Varying a minibinder against a plant phosphatidylethanolamine-binding protein

The starting design is a 72-residue minibinder that lays two helices against a phosphatidylethanolamine-binding protein from the Asteraceae. All structures and binding outcomes here are computed predictions, not measurements.

Target sequence: MNAIAYLDALRNALKDVMEPFIPTIPMAVYFGADALINSCELKTFVVQNAPRVVIGGQPNELYTLVMIDPDVPNPNAPHLSQLVSWIVTNIPGGASCAQGTEIVPYVGPNPQIGVHRYILFLYQQQARLDDIDAIESRFHFNVEGFANMHNMGKPVGLSYFNVRRQANGRNANA

Starting binder: MKELLEQILKNITGLEDYAKRIEKEPAEAFASGKDSKAQDRKNDAALARIITMKFTLRGMRMVTSELLELEN

On the binder's first helix, Glu23 hydrogen-bonds to target Tyr30, and Phe30 rests against target Arg52. The second helix supplies most of the interface. Its Asp44 forms a salt bridge with that same arginine, Ile51 nestles into a largely nonpolar patch, and Met62 reaches target Tyr6.

1. The first variant changes aspartate 40 to glutamine, at a second-helix position that only grazes target Arg52. The model suggests that affinity stays about where it was. Glutamine is just as marginal a contact, so the charge here probably matters little. The starting design remains the baseline.

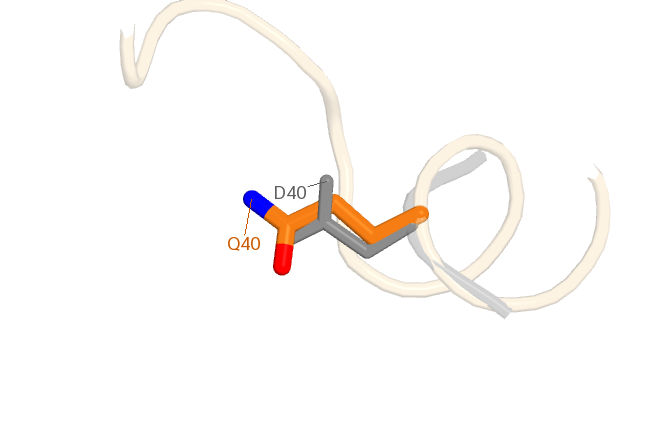
Aspartate 40 to glutamine, with the old side chain gray and the new one orange; target residues, blue in the close-ups, are too distant to appear here. These views use one predicted model apiece and draw its polar contacts as dashes; a bond that most other predictions lack is treated as absent in the text.

2. Two edits come together: glutamate 23 to tryptophan and phenylalanine 30 to glutamate. The old residues touch target Tyr30 and Arg52, respectively. Modeling suggests that the binder loses affinity. Trp23 merely brushes the tyrosine, Glu30 finds no stable partner, and binder Ala27 and Ala31 lose their contacts. The first helix seems to loosen, though either edit could be responsible.

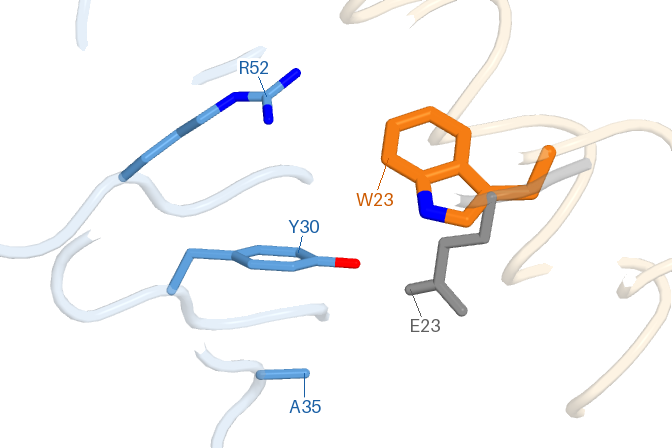
Glutamate 23 to tryptophan, with target Tyr30, Ala35 and Arg52.

3. Changing alanine 48 to glutamine replaces a methyl group that sits against target Gly94. This is predicted to be a strongly affinity-reducing change. The model cannot place the binder reliably, perhaps because a long side chain has no room so near the target's backbone.

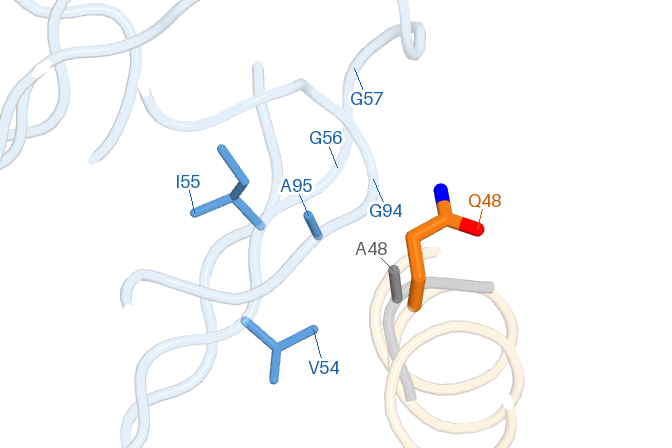
Alanine 48 to glutamine, near target Val54, Gly56, Gly94 and Ala95.

4. At the same contact with target Gly94, this variant changes alanine 48 to threonine. The computed outcome is a less stable complex. Threonine hydrogen-bonds to the glycine's backbone, and some new packing appears elsewhere, but binder Arg41 and Asp44 lose their packing against target Gln99 and Ser96. The added bulk may shift the helix, costing more than the bond returns.

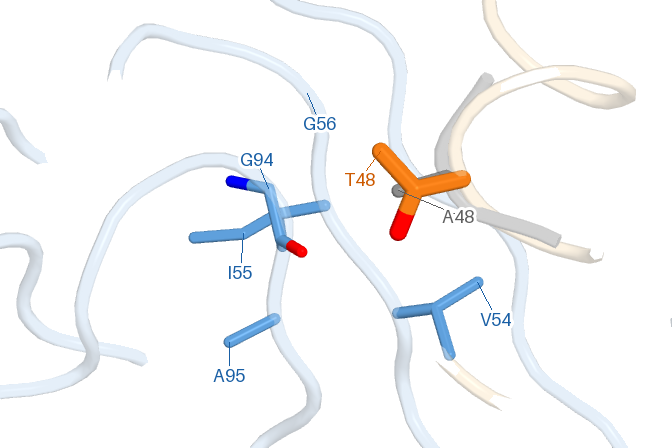
Alanine 48 to threonine, near target Val54, Gly94 and Ala95.

5. Next comes methionine 62 to isoleucine, where the methionine leans on target Tyr6. The model suggests that affinity is essentially unchanged. Isoleucine keeps that contact and adds target Ala3, so one nonpolar side chain apparently stands in for another. The baseline stays put.

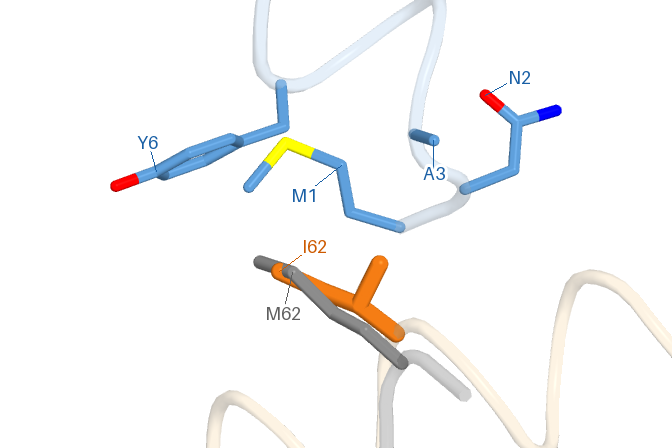
Methionine 62 to isoleucine, with target Met1, Asn2, Ala3 and Tyr6.

6. Changing arginine 41 to threonine shortens a side chain that lies against target Gln99. In the model, the binder retains about the same affinity. Threonine hardly reaches the glutamine, which implies that this contact contributes little. The edit is not kept.

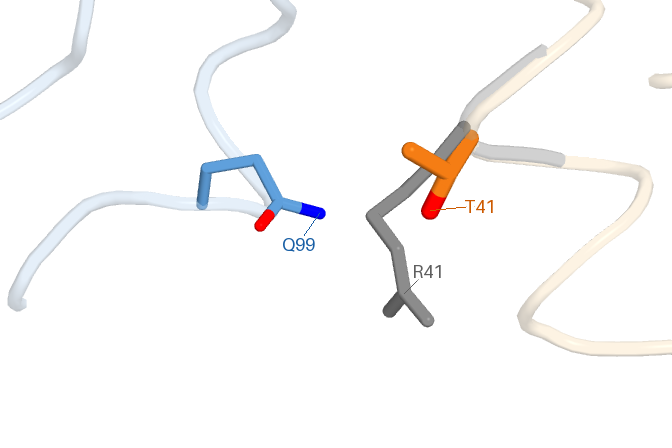
Arginine 41 to threonine, beside target Gln99.

7. This variant pairs glutamate 23 to lysine with isoleucine 51 to tyrosine. Glu23 bonds to target Tyr30, while Ile51 touches target Pro26, Met27, Ala28, Val54 and Ile55. The pair sharply reduces predicted affinity, and no dependable bound arrangement emerges. A tyrosine ring may overfill the isoleucine's niche, but its effect cannot be separated from the charge reversal.

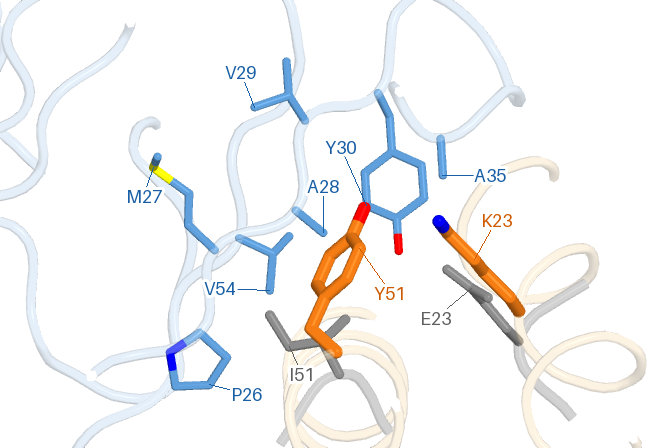
Isoleucine 51 to tyrosine and glutamate 23 to lysine, laid onto the baseline's pose, with target residues including Pro26, Ala28, Tyr30 and Val54.

8. Here arginine 58 to phenylalanine accompanies methionine 62 to isoleucine. Arg58 has no consistent partner, and Met62 touches target Tyr6. The predicted outcome is a more stable complex. Phe58 now meets that tyrosine, Ile62 lies against target Met1 and Ala3, and binder Phe55 picks up target Ile25. Since the isoleucine alone is neutral, the new aromatic contact is the likely source, possibly with its help. This variant becomes the baseline.

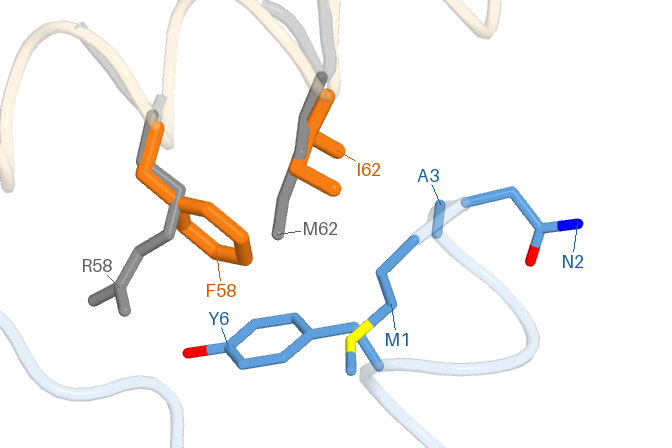
Arginine 58 to phenylalanine and methionine 62 to isoleucine, with target Met1, Asn2, Ala3 and Tyr6.

9. The next pair is aspartate 44 to methionine and isoleucine 62 to serine. Asp44 bonds to target Arg52 and Ser96, while Ile62 covers target Met1 and Ala3. The model suggests far lower affinity and settles on no trustworthy placement. Methionine cannot form the salt bridge and serine offers little nonpolar surface, so either loss, or both, could explain it.

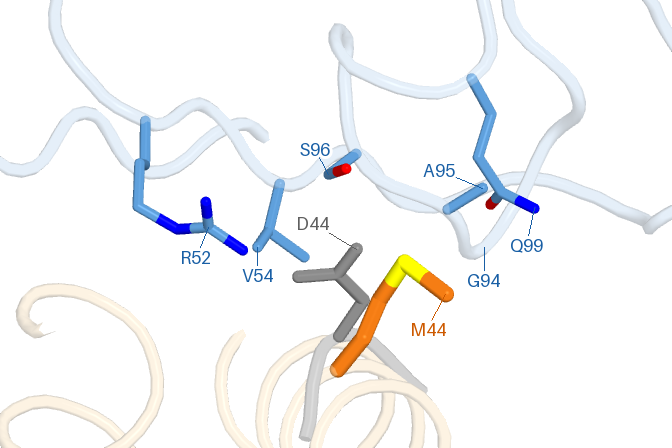
Aspartate 44 to methionine, near target Arg52, Val54, Ser96 and Gln99.

10. Changing alanine 48 to isoleucine revisits the spot facing target Gly94. Modeling suggests that the binder loses affinity. Isoleucine also reaches target Val54 and Ala95, but binder Arg41, Asp44 and Leu47 each give up packing. As with threonine, a larger residue seems to make its own contacts at its neighbors' expense.

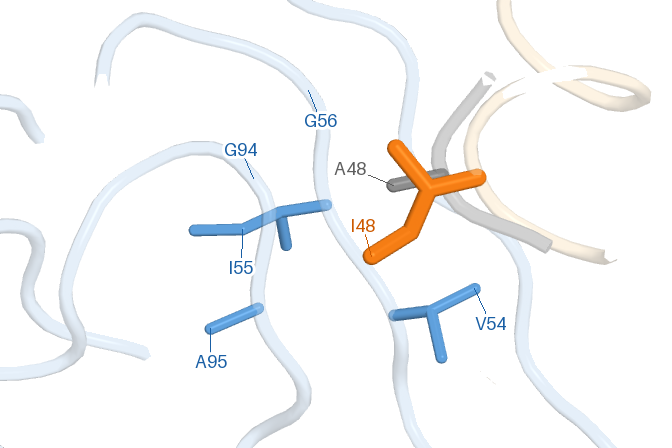
Alanine 48 to isoleucine, near target Val54, Gly94 and Ala95.

11. Switching isoleucine 62 to lysine alters the residue resting on target Met1 and Ala3. This is computed to be an affinity-reducing change. Lysine makes no lasting contact, and binder Phe55 lets go of target Ile25. A charged side chain probably prefers water to this nonpolar surface.

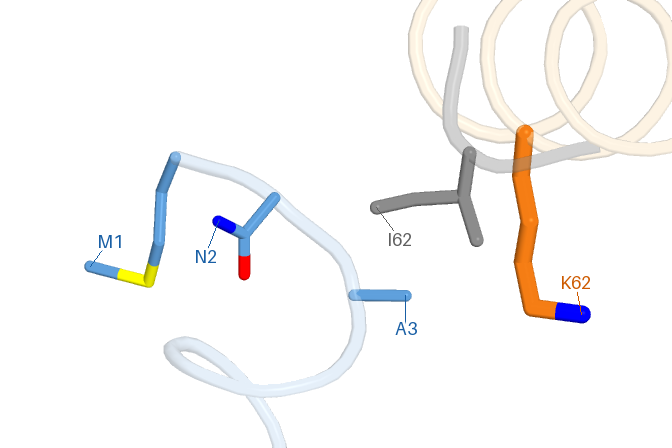
Isoleucine 62 to lysine, with target Met1, Asn2 and Ala3.

12. Farther along the helix, glutamate 66 to threonine replaces a residue that only skims target Asn2 and Ala3. The modeled outcome is a stabilized complex. Threonine hydrogen-bonds to the backbone of Ala3, and its short side chain may hold that bond more readily than flexible glutamate does. The edit joins the baseline.

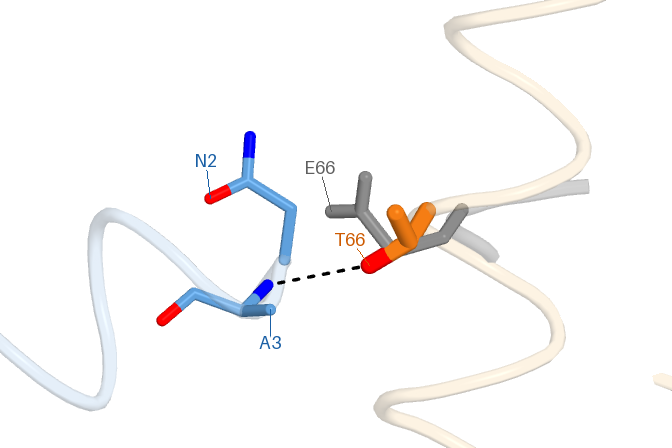
Glutamate 66 to threonine, beside target Asn2 and Ala3.

13. Back on the first helix, glutamate 23 to tyrosine changes the hydrogen-bonding partner of target Tyr30. The model suggests that affinity ends up lower. A hydrogen bond survives and binder Phe30 gains contacts, but binder Asp44 loses its salt bridge to target Arg52, and binder Ala31 leaves target Gly32. The ring may be nudging the binder out of position.

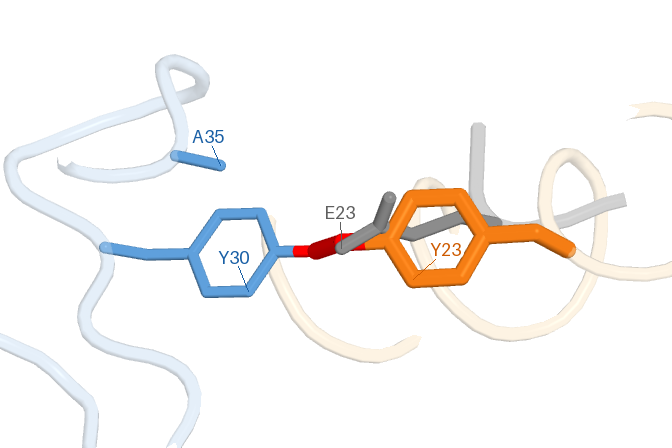
Glutamate 23 to tyrosine, with target Tyr30 and Ala35.

14. This variant combines glutamate 23 to tyrosine with phenylalanine 30 to tryptophan, at the contacts with target Tyr30 and Arg52. In the model, the binder loses affinity relative to the baseline. Both new rings touch the target tyrosine, and Trp30 also meets the arginine, while binder Ala31 again parts from target Gly32. Crowding is possible, but the contacts do not clearly explain the drop.

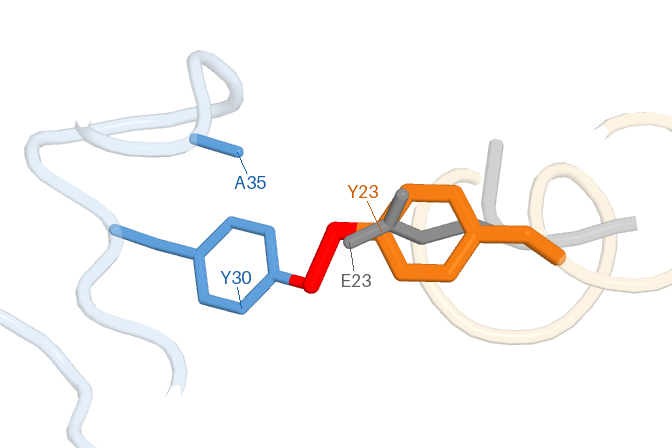
Glutamate 23 to tyrosine in the paired variant, with target Tyr30 and Ala35.

15. Changing phenylalanine 30 to valine trims the side chain resting on target Arg52. This is predicted to be an affinity-enhancing change. Valine touches the same arginine, so the contacts offer no explanation, though a smaller group may fit more easily. The edit is kept.

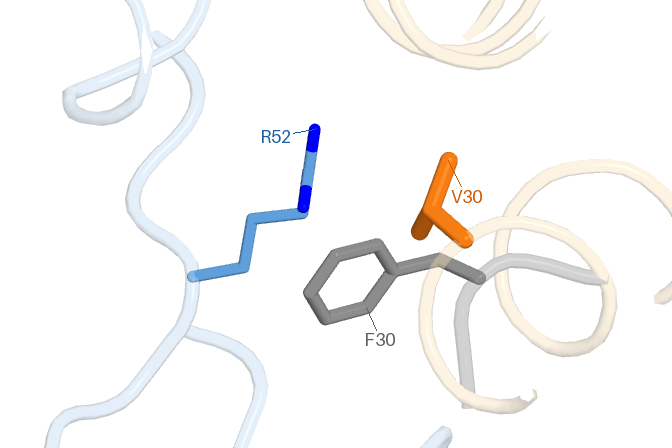
Phenylalanine 30 to valine, beside target Arg52.

The best design of the series carries Val30, Phe58, Ile62 and Thr66. Its predicted binding is far better than the start's, and its interface is modeled with confidence.

Final binder: MKELLEQILKNITGLEDYAKRIEKEPAEAVASGKDSKAQDRKNDAALARIITMKFTLFGMRIVTSTLLELEN

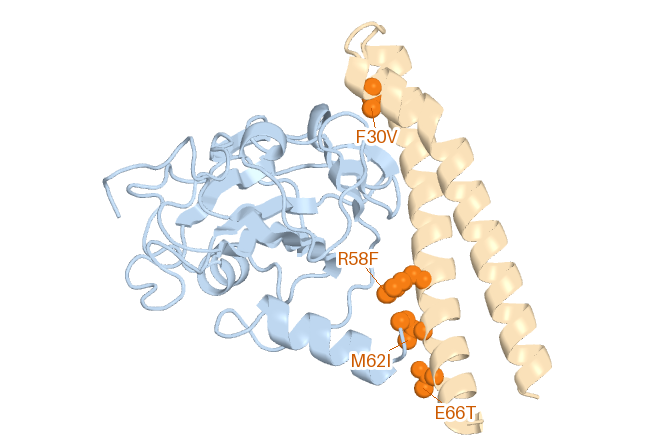
The whole final complex, with the target pale blue, the binder pale orange and the side chains that differ from the start as orange spheres.

For this target, the predictions favor a second helix with Asp44 pairing with target Arg52 and Ser96, a small alanine at 48 against target Gly94, and nonpolar Leu47, Ile51 and Phe55 on the neighboring surface. Near the target's N-terminus, they favor an aromatic ring at binder position 58, a nonpolar side chain at 62 and a short hydrogen-bonding threonine at 66. On the first helix, they favor glutamate at 23 and compact valine at 30, while second-helix positions 40 and 41 tolerate the edits tried.

The predictions argue against extra bulk at binder position 48, rings at 23 and lysine at 62. Replacing Asp44 or Ile51 also looks risky, although each is changed only alongside another edit.